Engineer: The target is the ferric uptake regulation protein from Alphaproteobacteria.

Target sequence: MTAQHNHQHCIEDALRKADDLCTARGVRFTSLRRRILEMVWQGHKAVKAYDLLDQLAEEGGSAKPPTVYRALEFLIAEGFVHKIESLNAYVGCPHPGRPHVSQFLICERCAGIEETNSTILDDAIEQAAAKVGFQVLGRTIELRGICSDCHAGVSA

Starting binder: MSERERDALERARAEAERIKEELGYDEVEFGAELPAELNEDVRAEGVDYEVQFRFTKGDKEFWYDFMFRDGEMTIRVYEWPR

Predicted starting complex, target first:
Amino acid sequence: MTAQHNHQHCIEDALRKADDLCTARGVRFTSLRRRILEMVWQGHKAVKAYDLLDQLAEEGGSAKPPTVYRALEFLIAEGFVHKIESLNAYVGCPHPGRPHVSQFLICERCAGIEETNSTILDDAIEQAAAKVGFQVLGRTIELRGICSDCHAGVSA
Amino acid sequence: MSERERDALERARAEAERIKEELGYDEVEFGAELPAELNEDVRAEGVDYEVQFRFTKGDKEFWYDFMFRDGEMTIRVYEWPR
Repeated sequence: MTAQHNHQHCIEDALRKADDLCTARGVRFTSLRRRILEMVWQGHKAVKAYDLLDQLAEEGGSAKPPTVYRALEFLIAEGFVHKIESLNAYVGCPHPGRPHVSQFLICERCAGIEETNSTILDDAIEQAAAKVGFQVLGRTIELRGICSDCHAGVSA
Repeated sequence: MSERERDALERARAEAERIKEELGYDEVEFGAELPAELNEDVRAEGVDYEVQFRFTKGDKEFWYDFMFRDGEMTIRVYEWPR
């Protein structure tokens, strides 16, 4: 009850932020884009595109795969959703108002995903690339491990 | 269906058949036709006509999305269910 109630508040907050940002940016936050963002946030873990399509079909729609992927592309481009490449799945972004290069920490025990912005890691990558004259134009950083909650639950 | 939409569909069908042969797909099937007034997302991106085809190769399927903006055709491909 309490945890589910808090999750609903997070969903409503994410939808409000997205609506405000779309209005400020002059882009359309269509009912489909809103519904897919809502479904991504309703998931406790990263969600797959086929689960989104199945849920839309259960709601009476006749959407096809491009419909779902196109909405996800919009949500990613606007910074509302992140694709987790190693999982081929999607999560909501809790901080959509700022451009950033993120690192994702994926817990192997609870499947939780944490987003971080470590400048130390970014600097190290650029230094290593510079030593061989490589210009970094993009990066994907996903780490698998054990989150603090799951780590704290491991007794000695 | 308008004459412009009929022409766009014929162009998309011709391109879909070419792609099937070039890339060795087993089958291509008409999937959906979504005029821009019926798909608010594509209208929001300036697309005035859209048609989707389902391609199969073995047990995999691929969805090709042909989108038209003032006569210019663009194509996006999505592997399904990945």

None of these binders has been made or tested, so every structure and binding outcome here is computed rather than measured.

If I introduce Trp80→Leu in the binder, does binding go down?

Analyst: No, predicted binding holds steady. The loop tryptophan rests against the target's Ala49, Tyr50, Leu53, Pro65 and Tyr69. Leucine gives up Ala49 and Leu53, and binder Arg82 loses its backbone hydrogen bond to target Tyr69. A smaller hydrophobic group apparently suffices, but the starting design remains the incumbent, the best so far.

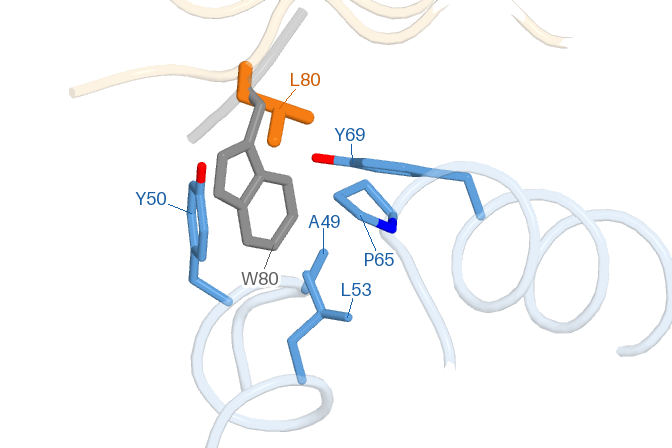
Trp80→Leu, with the old side chain gray, the new one orange, and target Ala49, Tyr50, Leu53, Pro65 and Tyr69 blue. Dashes in these pictures mark polar contacts in a single prediction; the text follows the consensus of the predictions, so the two can differ.

Engineer: Does the Trp63→Phe mutant still hold onto the target as well as before?

Analyst: No, it is predicted to hold on less well. Trp63, on the binder's third strand, lies against target Lys64, Pro65 and Pro66. The mutant cannot be placed reliably, so it is only an inference that those prolines need the broader aromatic face. Trp63 stays.

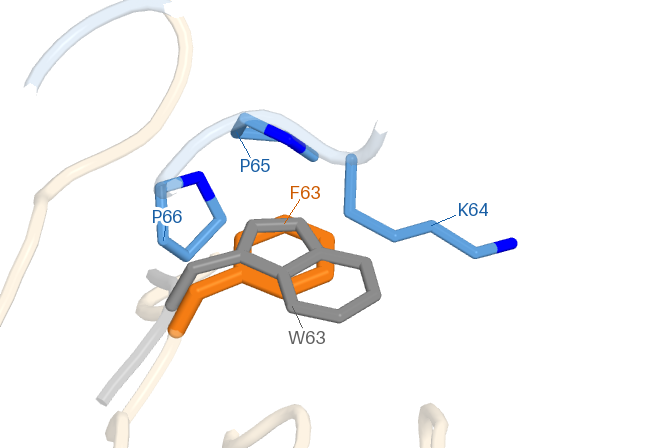
Trp63→Phe beside target Lys64, Pro65 and Pro66.

Engineer: Does Arg76→Lys reduce binding?

Analyst: No, modelled binding holds. Either positive side chain reaches from the fourth strand to form a salt bridge with target Glu73, suggesting that charge matters more than shape. The incumbent keeps arginine.

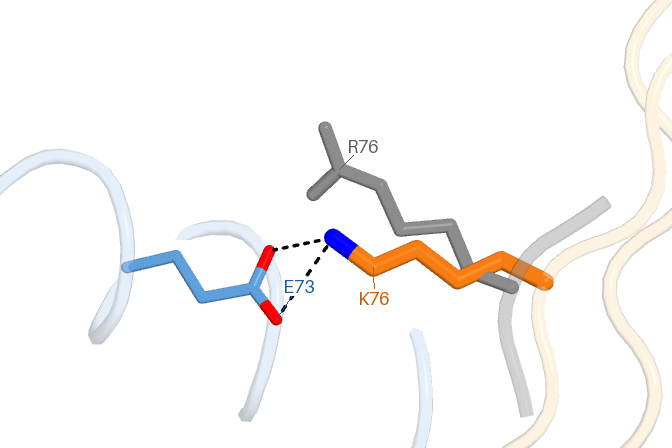
Arg76→Lys with target Glu73.

Engineer: What would you anticipate from Glu45→Asp + Thr74→Ser?

Analyst: Essentially no predicted change, so neither is kept. On the second helix, aspartate preserves the salt bridge to target Arg33, while fourth-strand position 74 has no lasting contact either way. Binder Leu38 gains packing with target Leu32, Ala63 and Thr67, and binder Glu40 loses its hydrogen bond to the backbone of target Ser31.

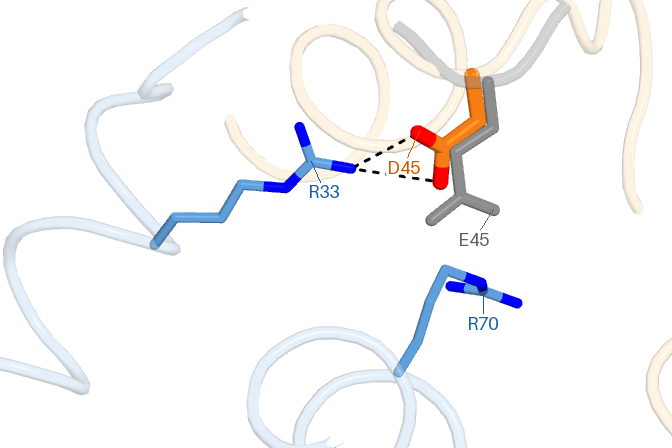
Glu45→Asp with target Arg33 and Arg70.

Engineer: Does binding rise after Arg82→Leu?

Analyst: No, computed binding stays flat. This terminal residue's backbone hydrogen bond moves from target Tyr69 to Asn88. Such bonds need no particular side chain, which may explain the tolerance. Arg82 remains.

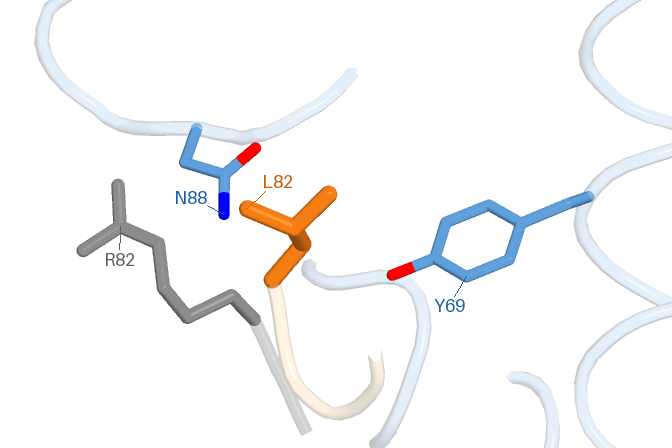
Arg82→Leu with target Tyr69 and Asn88.

Engineer: If we swap in Pro81→Phe, does the binder hold on any differently?

Analyst: Yes, it is predicted to hold on better. The loop proline only grazes target Tyr50 and Tyr69, whereas phenylalanine settles against target Asn88. Added packing or a freer backbone may outweigh the loss of binder Arg82's backbone hydrogen bond to target Tyr69. This mutant becomes the incumbent.

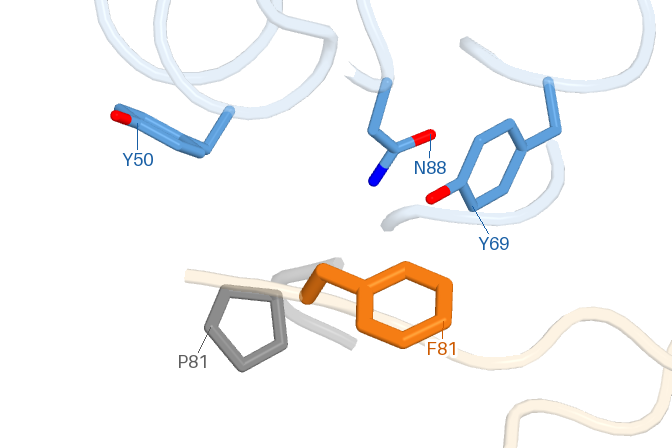
Pro81→Phe with target Tyr50, Tyr69 and Asn88.

Engineer: So if I introduce Phe81→His, does binding go down?

Analyst: No, it is expected to hold steady. Histidine trades the packing against target Asn88 for glancing contact with Tyr50, Tyr69 and Asn88. Binder Arg82 gains a salt bridge to target Asp54, perhaps compensating. Phe81 stays.

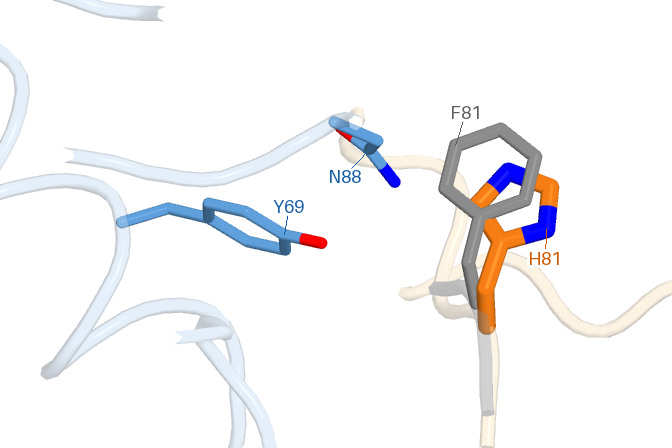
Phe81→His with target Tyr69 and Asn88.

Engineer: Does the Ala44→Ser mutant hold on as well as the incumbent?

Analyst: Yes, just as well in the prediction. Both small side chains fit between the second helix and target Arg28, although binder Glu40 loses a hydrogen bond to target Ser31. The hydroxyl brings no evident benefit, and alanine remains.

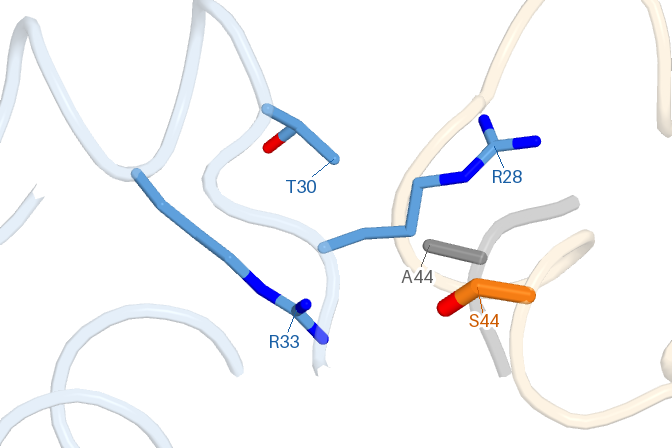
Ala44→Ser with target Arg28, Thr30 and Arg33.

Engineer: Does Trp63→Phe + Glu79→Lys reduce binding?

Analyst: Yes, predicted binding falls sharply, and both are dropped. In the incumbent, Trp63 covers target Lys64, Pro65 and Pro66, and fourth-strand Glu79 makes a backbone hydrogen bond to target Tyr69. The mutant has no dependable bound arrangement to compare. Trp63→Phe is suspect because it hurts the starting design alone, but the charge reversal's share is unknown.

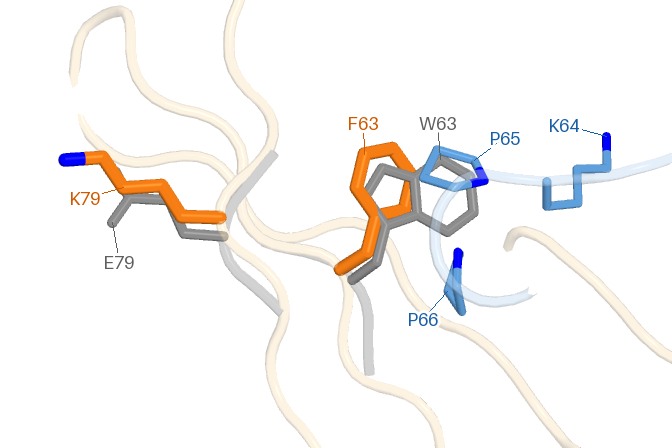
Trp63→Phe + Glu79→Lys, with target Lys64, Pro65 and Pro66.

Engineer: What outcome would you anticipate for Glu40→Asp + Phe81→His?

Analyst: Essentially no change in computed binding. Glu40, on the second helix, lies against target Thr30 and hydrogen-bonds to Ser31, while the shorter aspartate merely brushes target Arg28 and Thr30. Histidine again loosens the contact with target Asn88. These thinner contacts don't explain the level outcome. The incumbent stands.

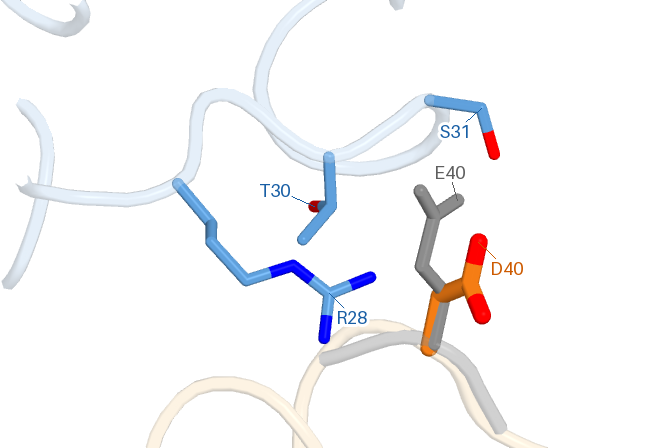
Glu40→Asp with target Arg28, Thr30 and Ser31.

Engineer: Tell me whether binding rises after Glu10→Ala + Arg43→Ala.

Analyst: Yes, it is predicted to rise, and both join Phe81 in the incumbent. Position 10, on the first helix, has no stable target contact before or after. Position 43, on the second, goes from none to skimming target Arg28. Alanine favors helices, and removing arginine might ease repulsion from a positive surface, but neither replacement can be credited alone.

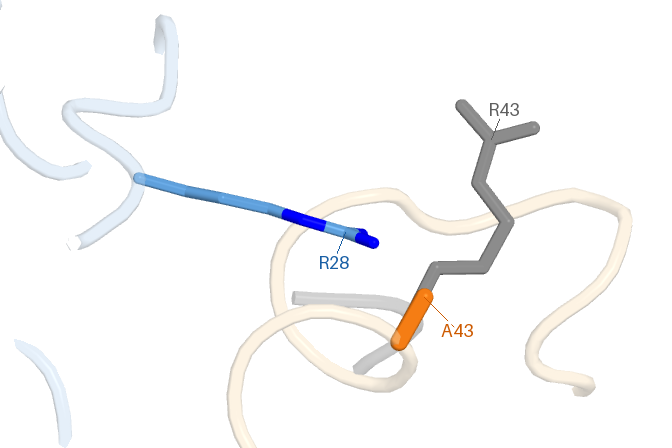
Arg43→Ala with target Arg28.

Engineer: With Leu38→Asp swapped in, does the binder hold on any differently?

Analyst: Yes, its modelled hold improves, so Asp38 is carried forward. Neither residue at this loop position touches the target consistently, so contacts don't explain the gain. Longer-range attraction to the target's positive residues is one possibility.

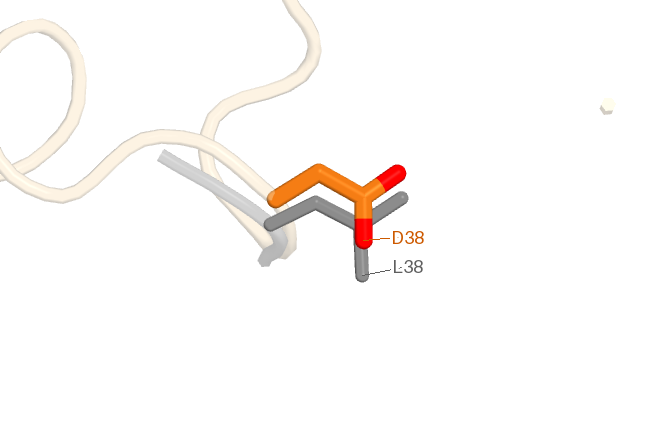
Leu38→Asp, with no target residue near enough to draw.

Engineer: If I introduce Glu50→Ser, does binding go down?

Analyst: No, it holds steady in the prediction. On the second strand, a salt bridge to target Arg70 becomes a hydrogen bond, and binder Asp41 loses its salt bridge to target Arg33. A neutral polar partner seems adequate, though the incumbent keeps Glu50.

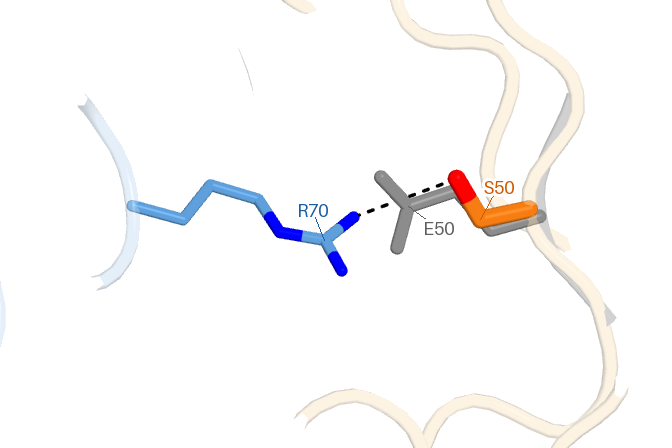
Glu50→Ser with target Arg70.

Engineer: Does a mutant with just Glu45→Asp still hold on as well?

Analyst: Yes, it is expected to hold just as well. Glu45 now bridges to target Arg33 and Arg70, and aspartate does too, so the shorter acid apparently has enough reach. The incumbent is unchanged.

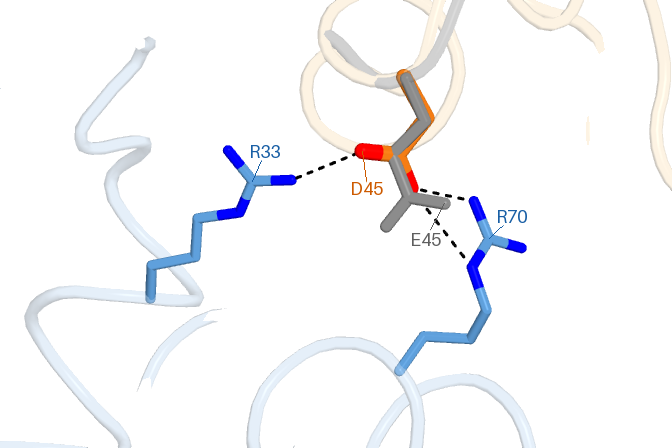
Glu45→Asp beside target Arg33 and Arg70.

Engineer: Does Ala44→Ile + Glu50→Asp reduce binding?

Analyst: Yes, it greatly reduces predicted binding, and neither is kept. Position 50 retains its salt bridge to target Arg70, but position 44 moves from target Arg28 to Arg70. Binder Glu40 loses a hydrogen bond to target Ser31, and binder Asp41 its packing with target Thr30. Bulky, branched isoleucine may displace the helix, although the shorter acid could contribute.

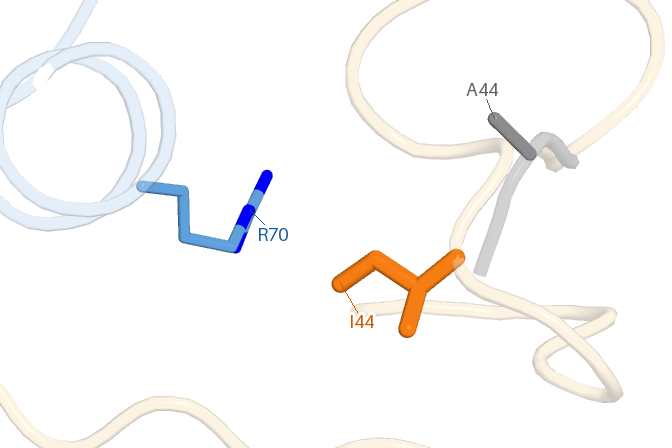
Ala44→Ile with target Arg70, the old binder laid onto the new pose.

Engineer: What would you anticipate from Glu50→Arg?

Analyst: A decline in predicted binding, so Glu50 stays. The salt bridge gives way to a positive charge beside target Arg70, and repulsion plausibly shifts the binder. Its Glu40, Ala44 and Glu45 lose contacts with the target's Ser31 backbone, Arg28 and Arg33, respectively. Binder Ala32 newly meets target Lys64, and binder Asp41 gains a backbone hydrogen bond to target Arg33, apparently without making up the loss.

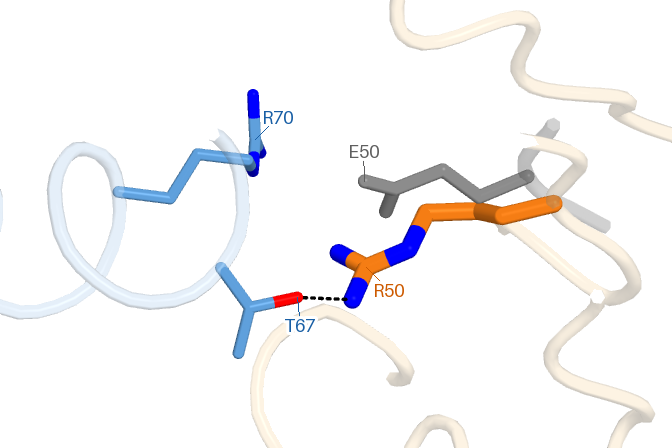
Glu50→Arg with target Thr67 and Arg70.

Engineer: Which design comes out best overall?

Analyst: The one carrying Glu10→Ala + Leu38→Asp + Arg43→Ala + Pro81→Phe. It is predicted to bind far better than the start, with a confidently modelled interface.

Final binder: MSERERDALARARAEAERIKEELGYDEVEFGAELPAEDNEDVAAEGVDYEVQFRFTKGDKEFWYDFMFRDGEMTIRVYEWFR

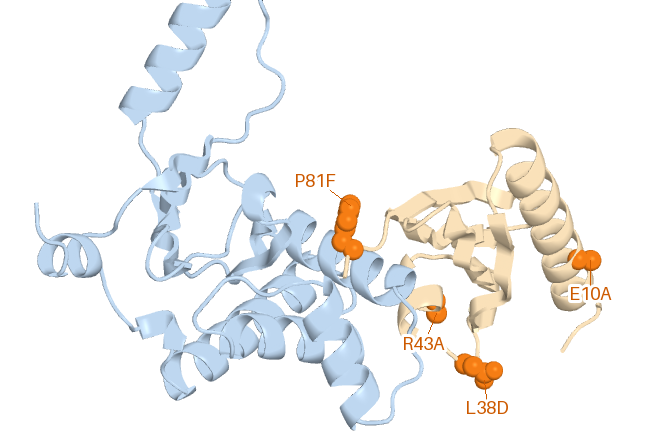
The final complex, with the target pale blue, the binder pale orange and side chains that differ from the start as orange spheres.

Engineer: What does this target want from a binder?

Analyst: The predictions favor aromatic packing flanked by complementary charges. Binder Trp63, Tyr78 and Trp80 cover the target surface around Pro65, Pro66 and Tyr69. Position 63 prefers tryptophan to phenylalanine, while 80 tolerates leucine. At 81, phenylalanine beats proline and histidine does about as well, though Phe81 is not among the final design's firm contacts.

Binder Asp41, Glu45, Glu50 and Asp65 meet the target's Arg33 and Arg70, and binder Glu40 hydrogen-bonds to target Ser31. Either acid serves at 45, and serine is tolerated at 50. Positive charge suits position 76, opposite target Glu73.

The models also favor a small residue at 44, aspartate at 38, and alanines at 10 and 43 taken together. They argue against arginine at 50, isoleucine at 44 combined with aspartate at 50, and phenylalanine at 63, with or without lysine at 79.